# A helical minibinder against ATP synthase subunit delta

A helix-borne phenylalanine, flanked by an aspartate and a nearby valine, marked the site examined on ATP synthase subunit delta from Bacillota. The binder was a 72-residue miniprotein. Every structure and every statement about binding here came from prediction, with nothing measured at the bench.

Target sequence, possibly one domain of the protein: MSSLIGNRYGEAFFEAGRDENCLDSLYDDVCLLRGVLGENEDFLKVMNAPSVAKEERSRLLDTIFDGNLQPLTLNYLHLLVDKSRFGALQDSLEKFIELYREYKGIICATAVTAVPMSEELTNRLRDKLAAVTGKQVELTCEVDPALISGIRLQMNGEQFDSSVRRRLENLKKSIESAVF

Starting binder: DEDEDEEEEKERQKELLKEVKEDLKSAYKNFKKWLKNHPGKNPKAKKIYKKIFEELAKIYKEKLKELKELLQ

Structure prediction before any mutation:
């Protein structure tokens, strides 16, 4: 329900950014907002509280974000308040990020290891993934101490043709069965 | 039963006061935790997070003042 509404608003925000040729700047704002708001449930609680007037919520947006976001981004936040859809903000940001990454051809991968990967190993893995896919790769590293050894690799495989997918599976098996 | 209704209202406001005090403590705790985990990185995010904390603290302190006045 909110995911559907969030998707619609996220798509509209993305299209506005594309029409205004400022997608990169909006992406920076979106990532900033996702990070800051994800660490601040109290702010979201206040912004969604029925006891807080829309005018006060709009004043908070200006006080906190004016001069720190692109005008289009700040206007988007105000629109969500005006339409009583601020509860959909976080889903809309995730949708924007999904569309932006697709538009830029960015592949997201997650490497799960028993201990933190060194920066050198992380860079080498990212470079190998980029070479196999032919695309820009964003690699996220996670630690699961329950793993005995090796690396578990998770990727968006559905965006690849069968030959690329096969090469990724072979790389995955090689990495997971050997020291990388 | 006006006395009973008044006592119920005062008890509700005491619970609300307790909740607002906890919200203010949570905001301070979360701000300190954020500062510890992000020393000197991403100055724009730090500026925004500080502004959020300041506005939340202001809101909670104003609510505390109003509730204390009502409870006299």

At the start, the binder's second helix lay across the target's Leu32, Phe43, Val46, Leu60, Ile64 and Phe65. Its first helix faced a more polar strip formed by the target's Glu39, Asp42 and Lys45. A script chose the mutations, and each step was built on the best design so far and compared with it.

## Step 1: L56N

Leu56, in the binder's second helix, rested against the target's Asp42, Phe43 and Val46 before it was changed to asparagine. Computed binding went down sharply, and the variant could not be placed on the target with confidence. A small polar amide was probably a poor substitute for leucine beside an aromatic ring and a valine.

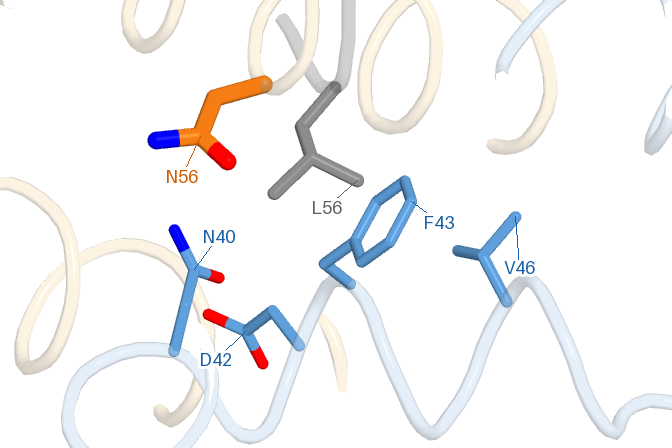
L56N laid onto the earlier pose near Asp42, Phe43 and Val46, with the old side chain gray, the new one orange and target residues blue. In every panel, a dashed line is a polar contact in that particular model; the text counts only contacts that most of the models share.

## Step 2: L56H

Histidine was tried in place of the same leucine, opposite the target's Phe43 and Val46. Again computed binding fell steeply, leaving no dependable model of the complex. Histidine offered more bulk than asparagine, but its flat, polar ring likely suited this greasy patch no better.

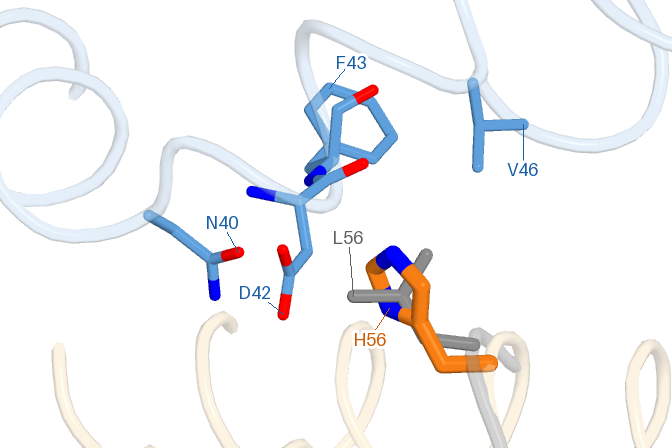
L56H with the target's Asn40, Asp42, Phe43 and Val46.

## Step 3: S26D

The binder's Ser26, in the first helix, only grazed the target's Asp42 and was mutated to aspartate. Computed binding held level. Asp26 made equally faint contact, so the two negative charges were presumably too loosely associated to matter. The serine stayed.

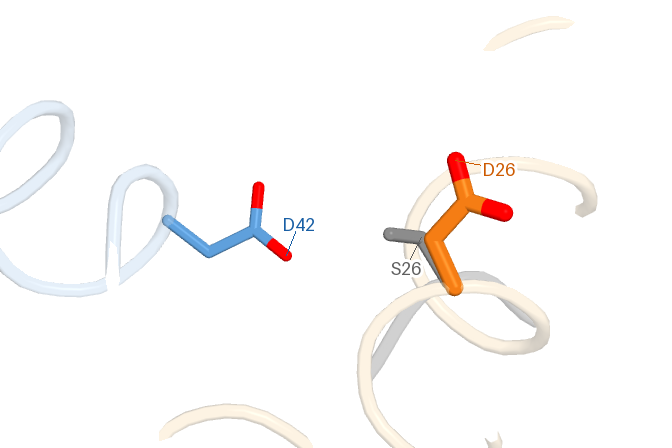
S26D beside the target's Asp42.

## Step 4: I48E

Ile48 of the binder's second helix sat against the target's Leu32, Phe65 and Asn68, and here it became glutamate. A large drop in computed binding followed, with no trustworthy placement of the binder. Pressing a carboxylate against leucine and phenylalanine would strip away its water without supplying a countercharge, a likely cause of the loss.

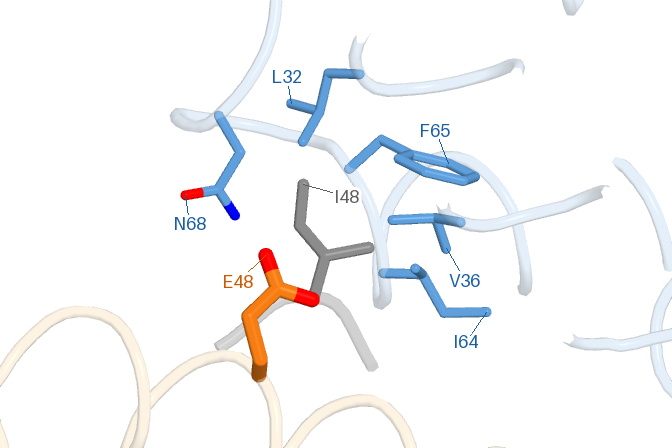
I48E laid onto the earlier pose among the target's Leu32, Val36, Ile64, Phe65 and Asn68.

## Step 5: Y60F

This mutation removed the hydroxyl from the binder's Tyr60, which brushed the target's Asp42 and Val46 from the second helix. Computed binding was essentially unchanged. Phe60 settled against Val46, and the backbone of binder Ala27 gained a hydrogen bond to Asp42. The hydroxyl appeared dispensable, but its removal brought no advantage and tyrosine was retained.

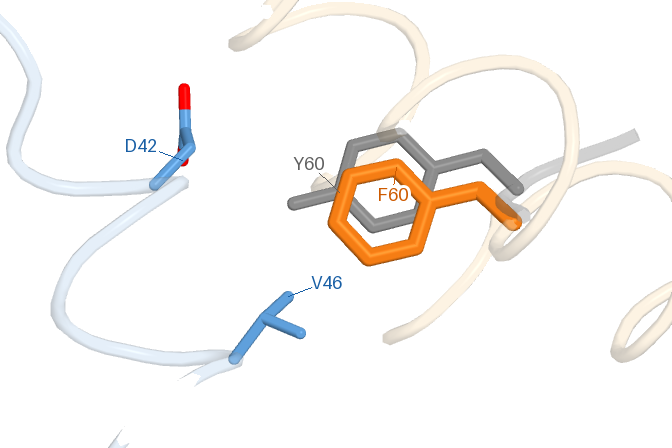
Y60F near the target's Asp42 and Val46.

## Step 6: K51L

Lys51, in the binder's second helix, leaned on the target's Ile64 and was exchanged for leucine. The exchange left computed binding about where it had been. Leu51 kept that contact, while binder Tyr60 moved against the target's Val46. Lysine's hydrocarbon stem may already have provided much of what leucine offered. The mutation was set aside.

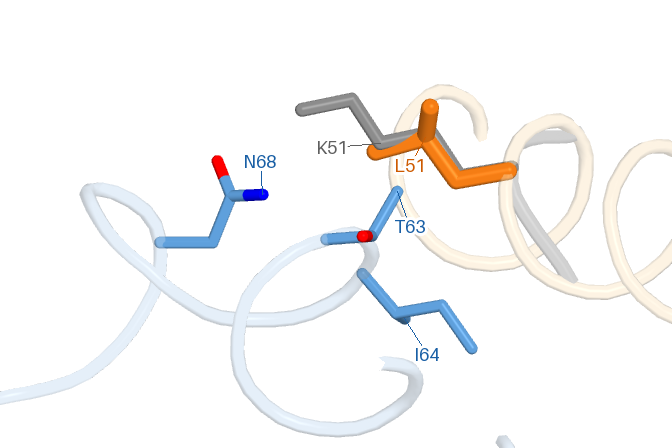
K51L with the target's Thr63, Ile64 and Asn68.

## Step 7: D23H and H38F

Two binder residues changed together. Asp23, in the first helix, formed a salt bridge with the target's Lys45 but also lay near the like-charged Asp42; His38, in a loop, skimmed the target's Glu39. Computed binding showed no real movement.

Neither His23 nor Phe38 held a consistent contact, and binder Lys44 lost its hydrogen bond to the backbone of target Asn68. The salt bridge seemed inessential, perhaps because a repulsion disappeared with it, though the pairing obscured individual effects. Neither mutation was kept.

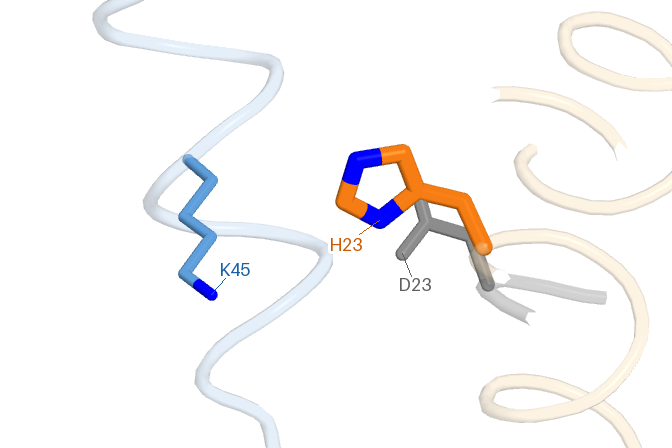
D23H near the target's Lys45.

## Step 8: E11K

Glu11, early in the binder's first helix, had no lasting contact with the target when its charge was reversed. Computed binding stayed flat. Lys11 was just as detached, which probably explained the indifference, and glutamate remained.

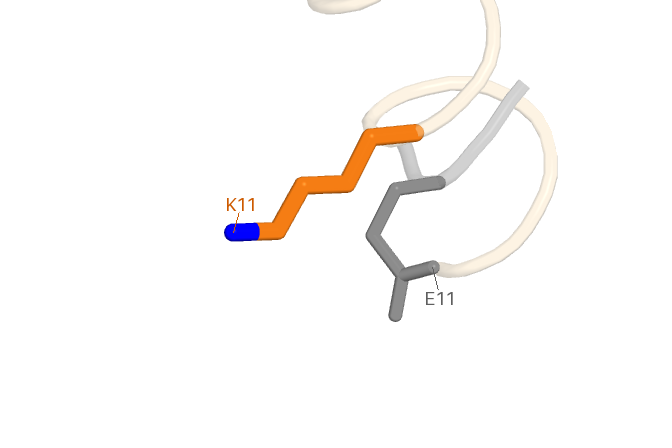
E11K, with no target residue close enough to draw.

## Step 9: E55T

The binder's Glu55 stretched from the second helix along the target's Leu60, Thr63 and Ile64. With threonine in its place, computed binding went down, and the predicted complex became uncertain. Glutamate had apparently been useful for its reach across these side chains. Threonine is shorter and branches near the backbone, which also makes it less comfortable in a helix.

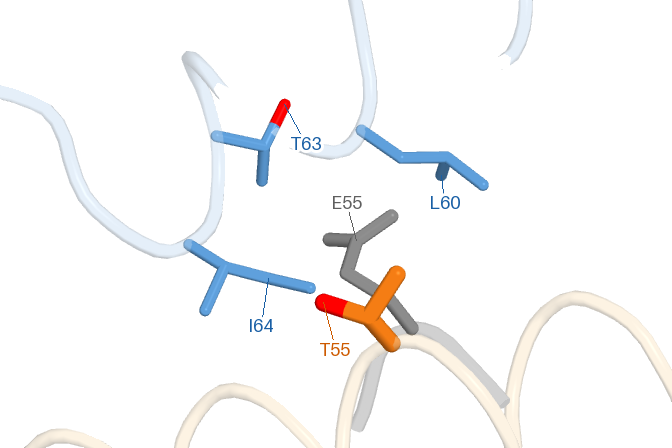
E55T against the target's Leu60, Thr63 and Ile64.

## Step 10: K29E

Lys29, a first-helix binder residue that did not regularly meet the target, became glutamate. No appreciable shift in computed binding resulted. Glu29 found no partner either, so charge seemed to matter little here. The mutation was not adopted.

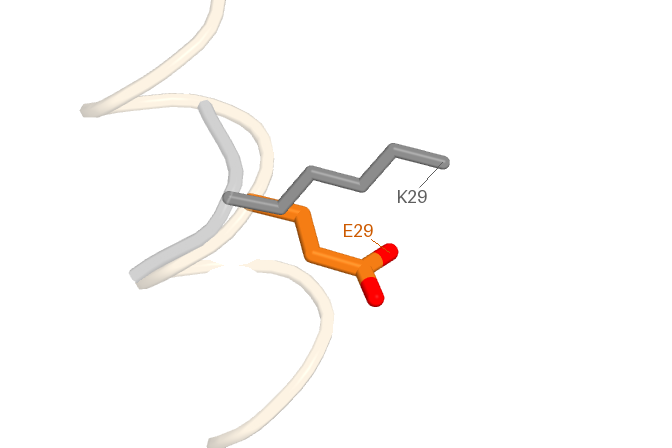
K29E, with no target residue near enough to be shown.

## Step 11: L56Q

Glutamine replaced the binder's Leu56 at its contact with the target's Asp42, Phe43 and Val46. Computed binding went far down, and no reliable binding arrangement emerged. One more methylene than asparagine did not help. With three polar replacements behaving alike, the position most plausibly needed a nonpolar side chain.

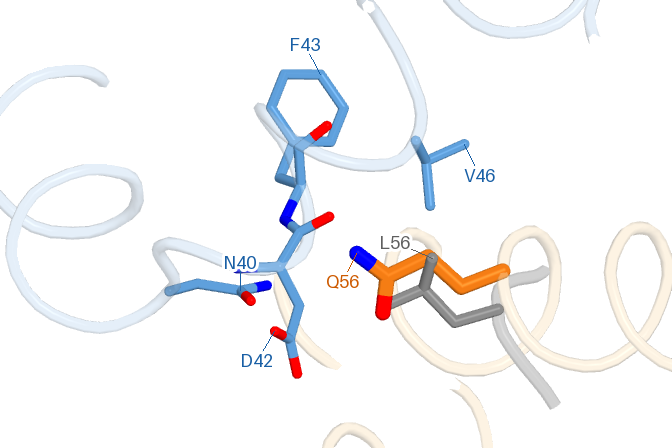
L56Q with the target's Asn40, Asp42, Phe43 and Val46.

## Step 12: K51R

The binder's Lys51, still lying against the target's Ile64, was changed to arginine. Computed binding remained much the same. Arg51 preserved the contact and added hydrogen bonds to the backbones of target Ile64 and Asp66. Binder Tyr60 also engaged the target's Val46, while binder Lys44 lost its bond to the target's Asn68 backbone. These shifts may have offset one another, and lysine stayed.

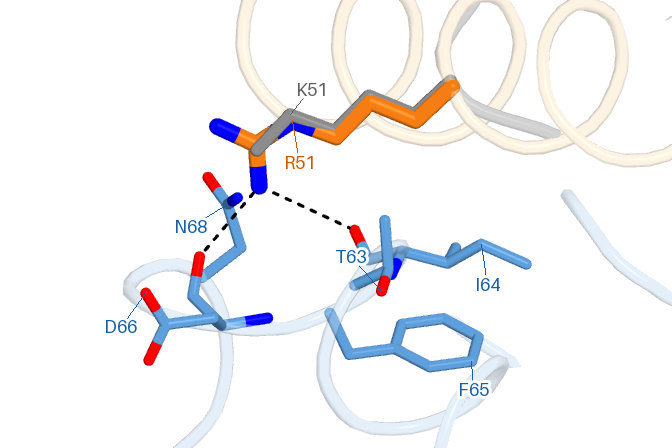
K51R beside the target's Thr63, Ile64, Phe65, Asp66 and Asn68.

## Step 13: K51W

Tryptophan was next to take the place of binder Lys51 opposite the target's Ile64. Down went computed binding, and the binder's position was no longer well defined. Since lysine, leucine and arginine had all been accommodated, the broad, rigid indole was probably the wrong shape for the space.

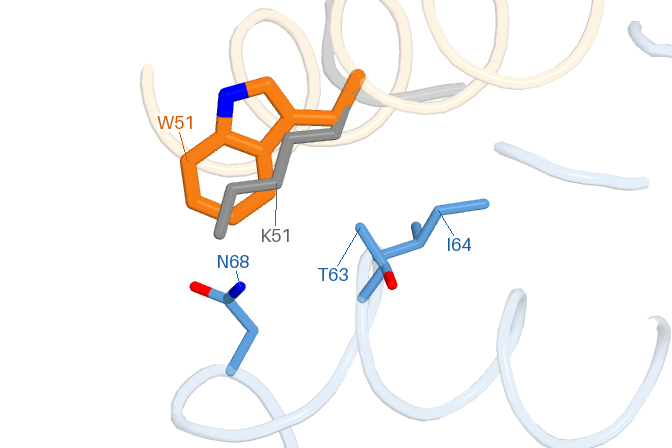
K51W with the target's Thr63, Ile64 and Asn68.

## Step 14: W34Y

Trp34, in the binder's first helix, lay against the target's Glu39 and hydrogen-bonded to it. When it became tyrosine, computed binding went up, making this the best design so far.

Tyr34 kept the contact but not the hydrogen bond, which binder His38 now made to Glu39 instead. Binder Asp23 was also no longer close to the target's Asp42. The smaller ring may have let the binder settle more favorably along this acidic edge.

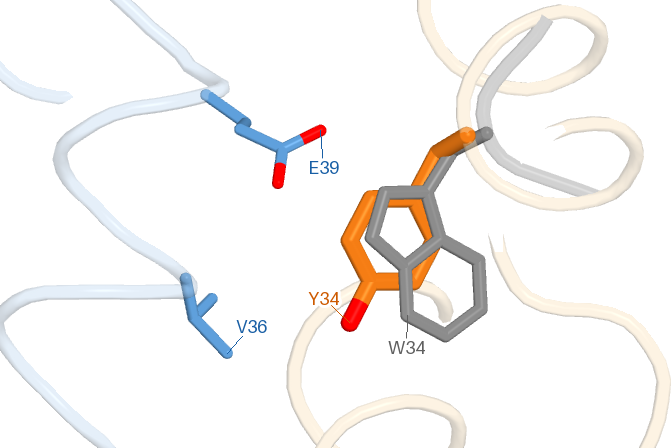
W34Y near the target's Val36 and Glu39.

## Step 15: I48W and E55D

On the Tyr34 design, two second-helix residues changed at once: Ile48, which met the target's Leu32, Phe65 and Asn68, and Glu55, which met its Leu60, Thr63 and Ile64. Computed binding plunged, and the complex could not be modelled convincingly. Tryptophan may have crowded the first patch, or aspartate may have fallen short of the second, as threonine seemed to. Neither could be blamed alone.

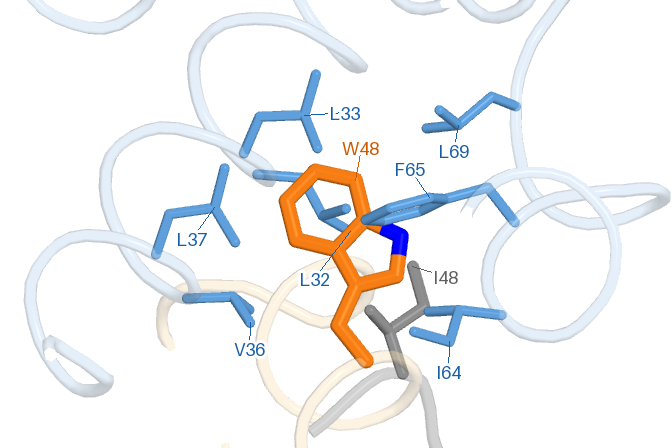
I48W laid onto the earlier pose among the target's Leu32, Val36, Leu37, Ile64 and Phe65.

## Step 16: Y49R

Arginine was substituted for the binder's Tyr49, a second-helix residue that covered the target's Val36, Glu39 and Asn40 and hydrogen-bonded to the Glu39 backbone. Computed binding declined. Arg49 retained only the Val36 contact, which binder Ile48 now shared. Despite its complementary charge, arginine formed no salt bridge with Glu39, and the lost ring contacts and hydrogen bond likely accounted for the decline.

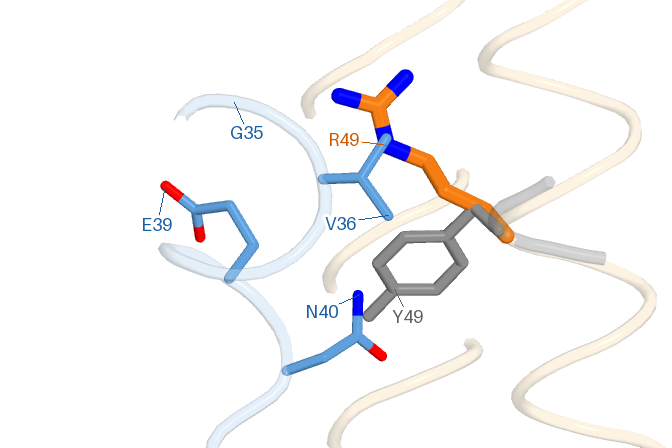
Y49R with the target's Gly35, Val36, Glu39 and Asn40.

## Step 17: K51L

Leucine again replaced the binder's Lys51 against the target's Ile64, now with Tyr34 present. This time computed binding rose, and the double mutant became the best design so far.

Leu51 touched Ile64 just as lysine had. A nonpolar partner suits isoleucine, but the contacts did not explain why a mutation that was neutral in step 6 helped here. Its value may have depended on the slightly different fit that came with Tyr34.

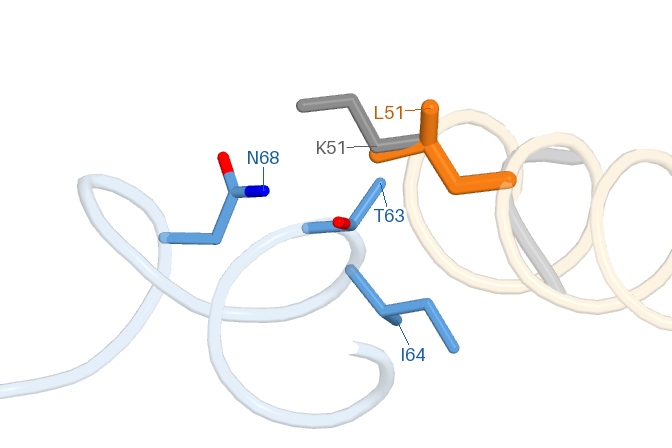
K51L beside the target's Thr63, Ile64 and Asn68.

## Step 18: A27L and I59F

Both mutations were added to the design carrying Tyr34 and Leu51. The binder's Ala27, in the first helix, just reached the target's Asp42, while Ile59, in the second, touched the target's Leu60. Computed binding climbed, and both were kept.

Leu27 lay against Asp42, and binder Asn30 gained a hydrogen bond to it. Phe59 traded the Leu60 contact for the target's Val46, Val52 and Glu56. Elsewhere, binder Tyr34, Lys44 and Ile48 lost their packing with target Glu39, Asn68 and Leu32, respectively. The larger side chains plausibly filled spare room, but their separate contributions were not tested.

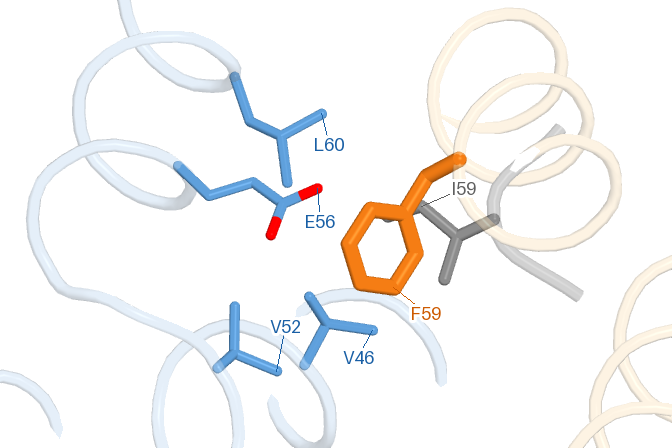
I59F among the target's Val46, Val52, Glu56 and Leu60.

## The resulting design

The best design overall carried A27L, W34Y, K51L and I59F. Its computed binding was far above that of the starting binder, and its interface was predicted with confidence.

Final binder: DEDEDEEEEKERQKELLKEVKEDLKSLYKNFKKYLKNHPGKNPKAKKIYKLIFEELAKFYKEKLKELKELLQ

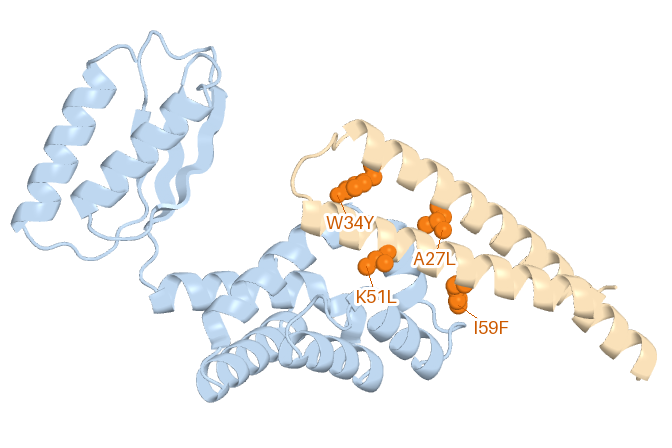
The final complex, with the target pale blue, the binder pale orange and the side chains that differ from the start as orange spheres.

## What this target wanted from a binder

The predictions favored a second helix that presented well-fitted nonpolar side chains. Binder Leu56 over the target's Phe43 and Val46, and binder Ile48 by its Phe65, had the strongest support. Binder Ile52 lay between them against the target's Phe43 and Ile64 but was never varied. Position 55 appeared to need glutamate's reach toward the target's Thr63 and Ile64, and position 49 did better with tyrosine, whose hydrogen bond went to the target's Glu39 backbone.

Around this core, the models preferred tyrosine at binder position 34, leucine at 51 once that tyrosine was present, and Leu27 with Phe59 as a pair. Hydrogen bonds from binder Asn30, His38, Lys44 and Lys47, plus the Asp23 salt bridge, lined the final interface, although extra polar contacts did not by themselves raise computed binding.

The predictions argued against polar residues at binder position 56, glutamate at 48, tryptophan at 51, arginine at 49, threonine at 55, and the combination of Trp48 with Asp55. Charge changes at positions 11, 26 and 29, which had little or no contact with the target, offered no predicted benefit.